Researcher: The target is a toxin from Pseudomonadota: MPASKRLRISGPARTDLAAIGKYTEREWGADQKRKYLDCIRQCLKSLAQNPALGMHRDDIDQGLKSHPVERHMIFYRESVNEIVIVRILHQSMDVEVNGARS

The starting antibody Fv, numbered sequentially along each chain, is: VH: EVQLLESGGGLVQPGGSLRLSCAASGFTISESEMSWVRQAPGKGLEWVSTISGGDDYTYDAESVKGRFTISRDNSKNTLYLQMNSLRAEDTAVYYCAKMFPFFGLDSTKDTDYPWGQGTLVTVSS VL: QSALTQPRSVSGSPGQSVTISCTGTRSDLGFLFDVSWYQQHPGKAPKVIIYDDNKRESGVPDRFSGSKSGNTASLTISGLQAEDEADYYCSADEEGPNLFGGGTKVTVL

Modeller: All structures and binding effects here are predicted by computation, not measured.

Researcher: What does heavy-chain D55T with light-chain F31W/D34Y do?

Modeller: It ranks worse than the starting design, which remains the template, our best so far. Heavy-chain Asp55 and light-chain Asp34 originally form salt bridges with target Arg8 and Arg41 respectively, while light-chain Phe31 rests against target Arg34. Losing the acids may hurt, but the variant has no reliable pose to confirm that.

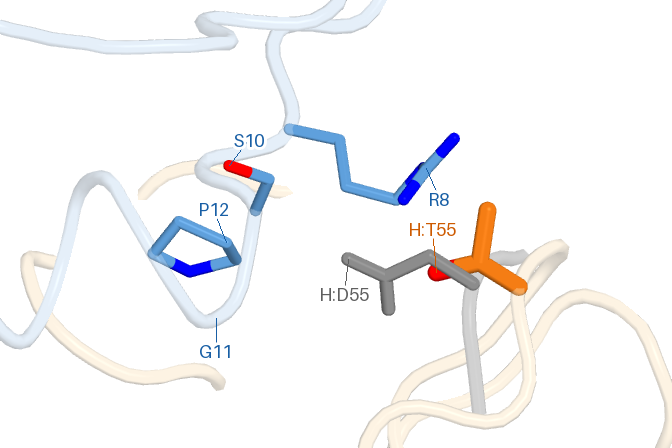
Heavy-chain D55T overlaid on the template's pose, with the old side chain gray, the new one orange, and target Arg8, Ser10 and Gly11 blue. In every panel, a dashed line is a polar contact in that particular model; the text follows the consensus of the predictions, so the two can differ.

Researcher: What about heavy-chain G54D?

Modeller: It scores below the template. The glycine only grazes target Arg8, and the variant's placement is uncertain, so the contacts leave this unexplained.

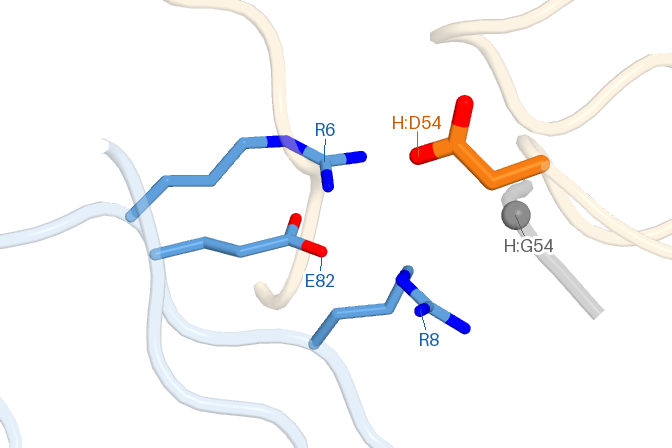
Heavy-chain G54D overlaid on the template's pose, with target Arg6, Arg8 and Glu82.

Researcher: And heavy-chain T108D?

Modeller: That is predicted to be neutral, so the template stays. Threonine lies against target Arg6, whereas aspartate finds no lasting partner, and heavy-chain Ser107 loses its hydrogen bond to the target's Lys5 backbone. These contacts seem dispensable here.

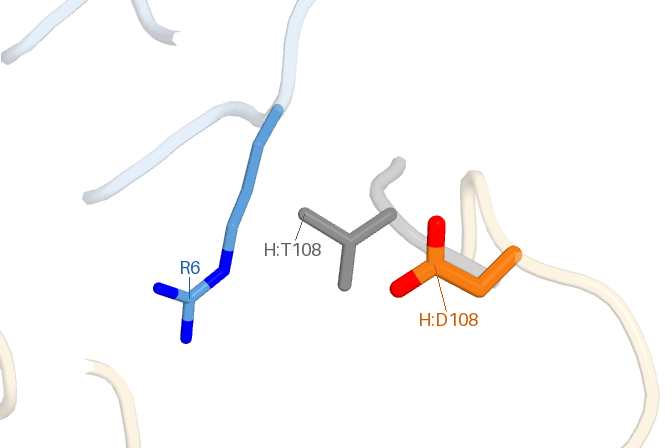
Heavy-chain T108D with target Arg6.

Researcher: How does heavy-chain G54D/F102L/T108Q fare?

Modeller: It ranks worse and cannot be placed confidently. Besides revisiting the positions near target Arg8 and Arg6, it removes an aromatic ring that sits against target Ile9, Arg14 and Leu17. Leucine may fill that space less well, but G54D already scores below this template alone.

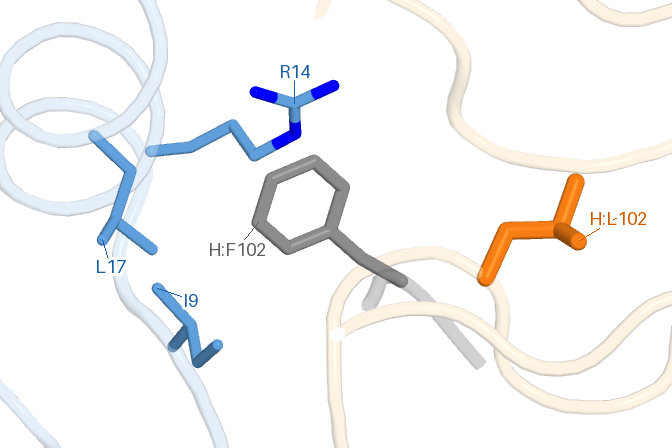
Heavy-chain F102L with target Ile9, Arg14 and Leu17.

Researcher: What happens with heavy-chain Y57K?

Modeller: It is expected to be a weaker binder. The tyrosine covers target Gly11 and hydrogen-bonds to target Thr15, while the variant has no dependable pose. Glycine leaves the backbone exposed, which probably suits a flat ring better than a flexible, charged chain.

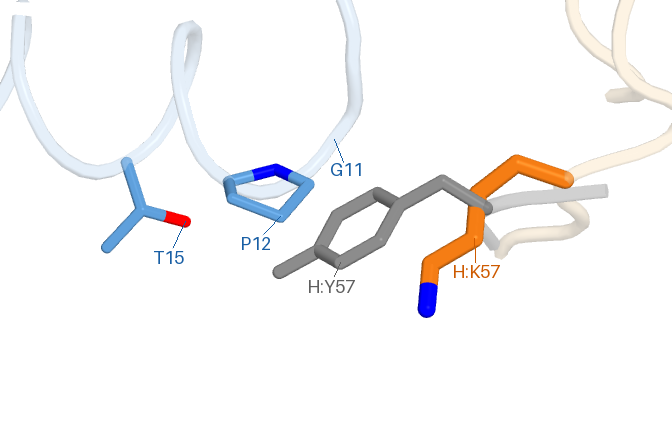
Heavy-chain Y57K with target Gly11, Pro12 and Thr15.

Researcher: And heavy-chain F102Y/T108I with light-chain D28A?

Modeller: Together they are predicted to be deleterious. The round alters the ring against target Ile9, Arg14 and Leu17 and the threonine against target Arg6. It also removes an acid near target Glu25, which should ease repulsion. Without a trustworthy pose or separate tests, the cause stays open.

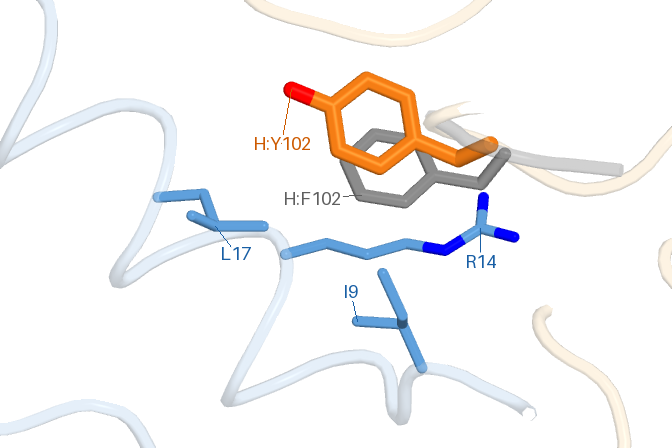
Heavy-chain F102Y with target Ile9, Arg14 and Leu17.

Researcher: What does light-chain D34Y do alone?

Modeller: It scores below the template. Tyrosine cannot reproduce the aspartate's salt bridge with target Arg41, and its own contacts are uncertain. Lost charge or added bulk could be responsible, and may also have contributed in the first round.

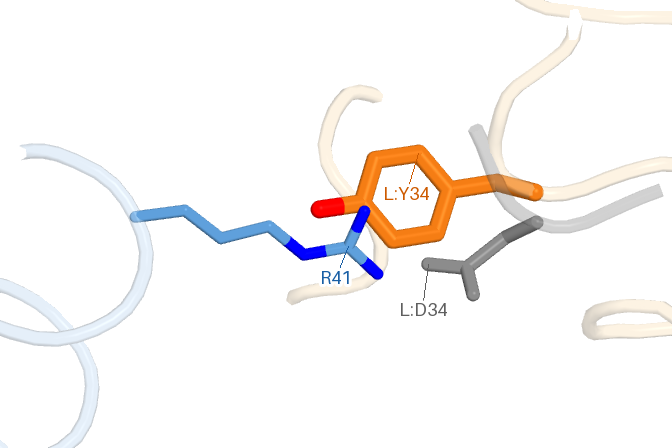
Light-chain D34Y overlaid on the template's pose, with target Arg41.

Researcher: How about heavy-chain G104N with light-chain S27N/F31L?

Modeller: That ranks worse, with no convincing pose. In the template, heavy-chain Gly104 brushes target Arg41, light-chain Ser27 just reaches target Glu25, and light-chain Phe31 leans on target Arg34. Glycine's flexibility or the ring's broad surface may be missed, but the effects cannot be separated.

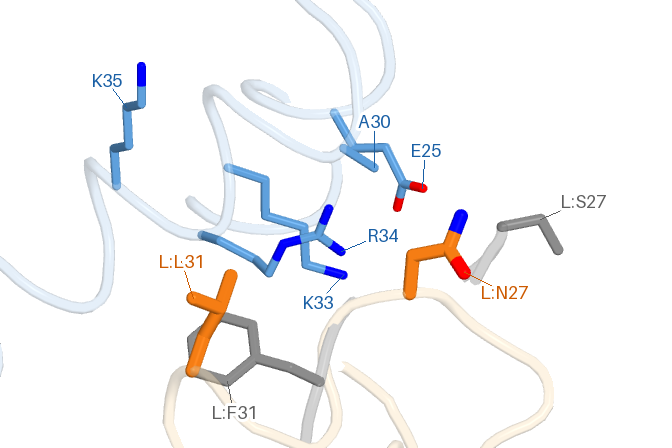
Light-chain S27N/F31L overlaid on the template's pose, with target Glu25, Lys33 and Arg34.

Researcher: And heavy-chain G53L/Y57F with light-chain F31S?

Modeller: The prediction is a weaker binder. Heavy-chain Gly53, whose backbone hydrogen-bonds to target Arg8, gains bulk. The binder also loses the hydroxyl suited to bonding with target Thr15 and the ring against target Arg34. Any of these could matter, and the new contacts are unresolved.

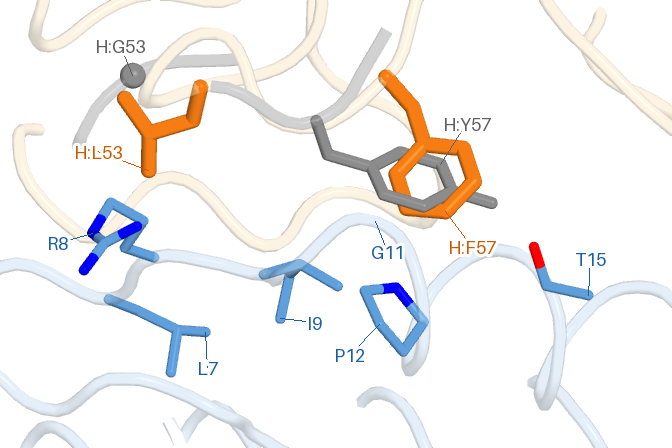
Heavy-chain G53L/Y57F with target Arg8, Gly11 and Thr15.

Researcher: What comes of heavy-chain E33D?

Modeller: It ranks better and becomes the template. Both acids form a salt bridge with target Arg14, but aspartate is shorter. Elsewhere, the backbone of heavy-chain Phe103 gains a hydrogen bond to target Arg41, while light-chain Glu95 loses its salt bridge with target Lys33. The shorter reach may let neighbouring loops settle more favorably.

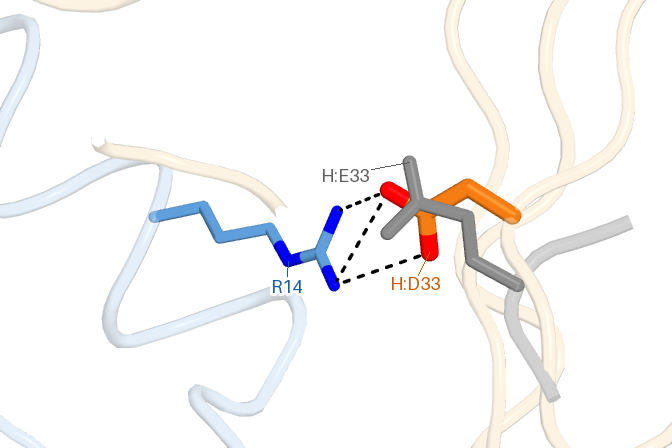
Heavy-chain E33D with target Arg14.

Researcher: And heavy-chain Y57R on that template?

Modeller: It scores far below it. The tyrosine still lies over target Gly11, whereas the arginine variant cannot be positioned reliably. As with lysine, the likely problem is losing the ring, adding positive charge near an arginine-rich surface, or both.

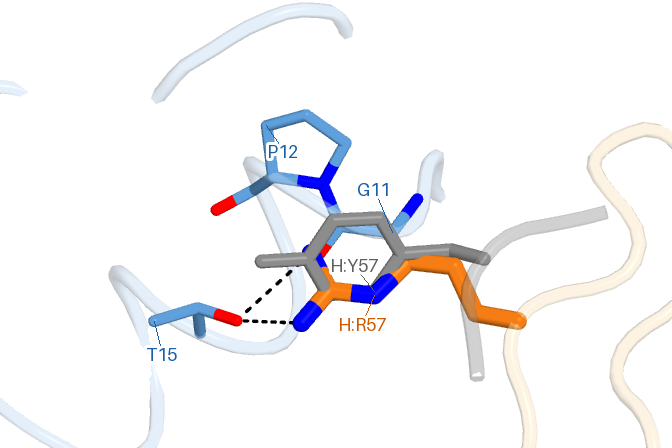
Heavy-chain Y57R with target Gly11, Pro12 and Thr15.

Researcher: What about heavy-chain S52N/F102Y/S107N?

Modeller: The set is predicted to be beneficial and is carried forward. Where Ser52 hardly reaches target Arg14, Asn52 presses against it and forms a hydrogen bond. Tyr102 keeps the ring's contact with target Ile9 and Arg14, though not Leu17. Asn107 retains serine's hydrogen bond to the target's Leu7 backbone, adds one to its Lys5 backbone, and rests against its Arg6.

Elsewhere, target Arg8 gains a hydrogen bond with the heavy-chain Gly54 backbone and a salt bridge with heavy-chain Asp55, and light-chain Glu94 pairs with target Lys33. The amides' longer reach may help, but no single replacement can take the credit.

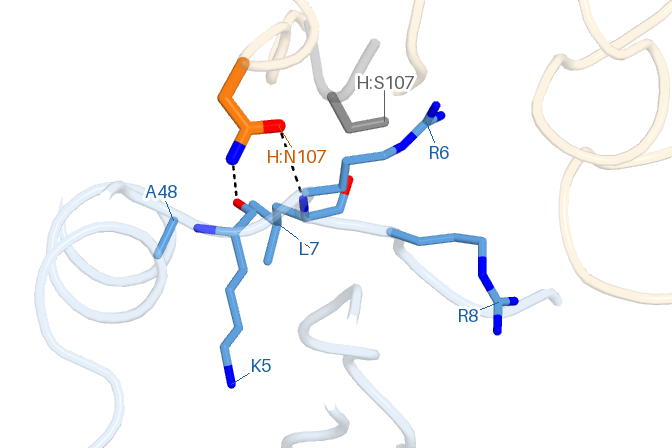
Heavy-chain S107N with target Lys5, Arg6 and Leu7.

Researcher: How does heavy-chain D33N/G53I with light-chain G30A compare?

Modeller: It ranks worse, so the template stands. Heavy-chain Asn33 only skims target Arg14, giving up the salt bridge. Heavy-chain Ile53 gains contact with target Arg8, but that arginine loses its bonds to heavy-chain Gly54 and Asp55. Light-chain Ala30 loses glycine's faint contact with target Glu25 and Ala30. The lost charge pairs plausibly outweigh the gains, although no replacement is isolated.

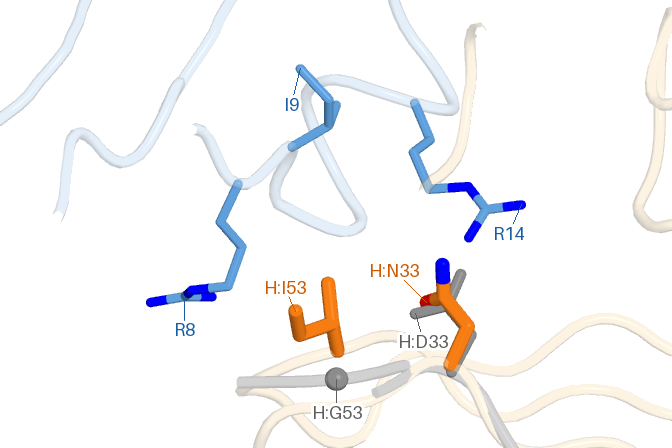
Heavy-chain D33N/G53I with target Arg8, Ile9 and Arg14.

Researcher: What does heavy-chain G54D do on the current template?

Modeller: Here it scores above the template and is kept. Asp54 preserves glycine's backbone hydrogen bond to target Arg8, fits against target Arg8 and Ile9, bonds to the latter's backbone, and forms a salt bridge with target Arg14. Among the losses are heavy-chain Asn52's hydrogen bond to Arg14 and heavy-chain Asp55's salt bridge with Arg8.

The same replacement ranks worse on the starting design, so the intervening changes presumably position this loop to use the acid.

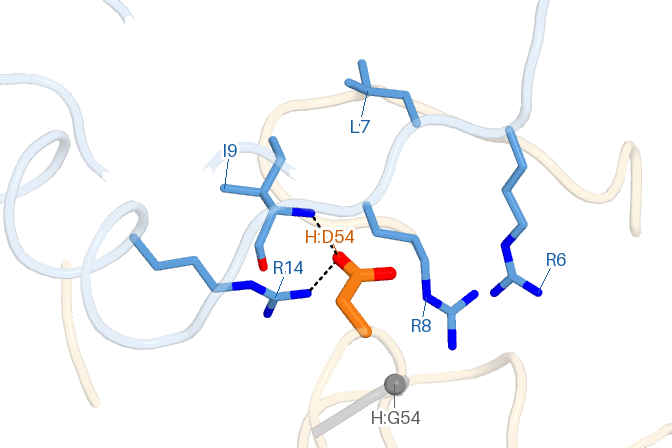
Heavy-chain G54D with target Arg8, Ile9 and Arg14.

Researcher: And heavy-chain D55A with light-chain F31Y/E94K?

Modeller: That is predicted to be strongly deleterious, and no reliable pose emerges. In the template, heavy-chain Asp55 touches target Ser10 and hydrogen-bonds to the target's Gly11 backbone, which alanine's side chain cannot do. Light-chain Phe31 lies against target Arg34 and Leu37. Light-chain Glu94 now has no steady partner, though reversing its charge could repel this basic surface. Each replacement's share is unknown.

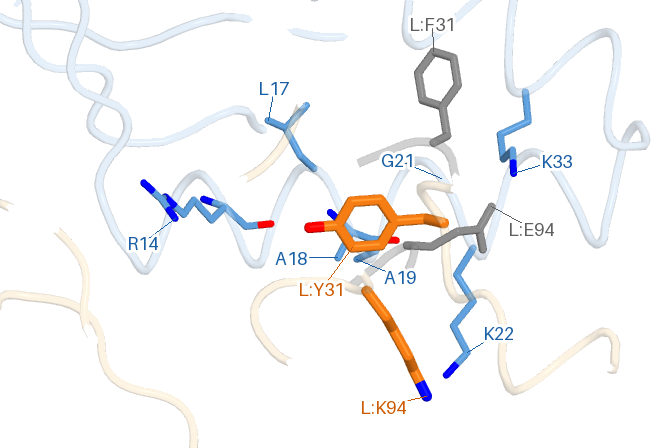
Light-chain F31Y/E94K overlaid on the template's pose, with target Ala18, Lys22 and Lys33.

Researcher: Which design is best overall?

Modeller: The one carrying heavy-chain E33D/S52N/G54D/F102Y/S107N. It ranks far better than the start, with moderate confidence in its predicted interface: VH: EVQLLESGGGLVQPGGSLRLSCAASGFTISESDMSWVRQAPGKGLEWVSTINGDDDYTYDAESVKGRFTISRDNSKNTLYLQMNSLRAEDTAVYYCAKMFPYFGLDNTKDTDYPWGQGTLVTVSS VL: QSALTQPRSVSGSPGQSVTISCTGTRSDLGFLFDVSWYQQHPGKAPKVIIYDDNKRESGVPDRFSGSKSGNTASLTISGLQAEDEADYYCSADEEGPNLFGGGTKVTVL

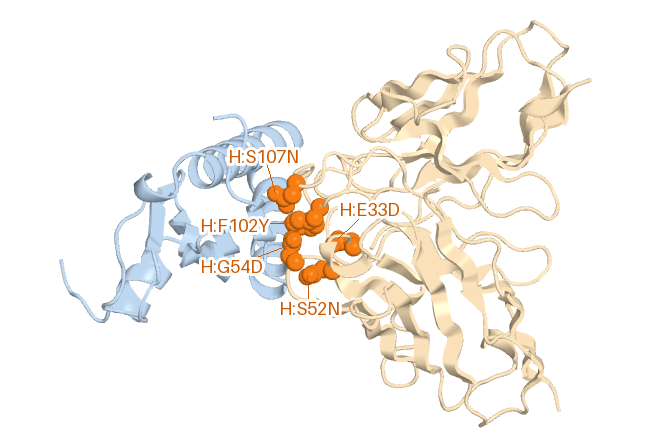
The final complex, with the target pale blue, the binder pale orange, and side chains that differ from the start as orange spheres.

Researcher: What does this target want from a binder?

Modeller: The predictions favor short acids around target Arg14, at heavy-chain 33 and, once the other kept replacements are present, 54. Heavy-chain Asn52, Tyr102 and Asn107 are favored as a group. Heavy-chain Tyr102, Phe103 and Leu105 cover a hydrophobic patch including target Leu7, Ile9, Leu17 and Leu44, though Phe103 and Leu105 are never varied. Heavy-chain 57 appears to want its aromatic ring over target Gly11.

Keeping heavy-chain Gly53 and Asp55 and light-chain Phe31 is supported only by combined rounds. The predictions argue most clearly against lysine or arginine at heavy-chain 57 and tyrosine at light-chain 34, and more tentatively against removing acids that face the target's arginines.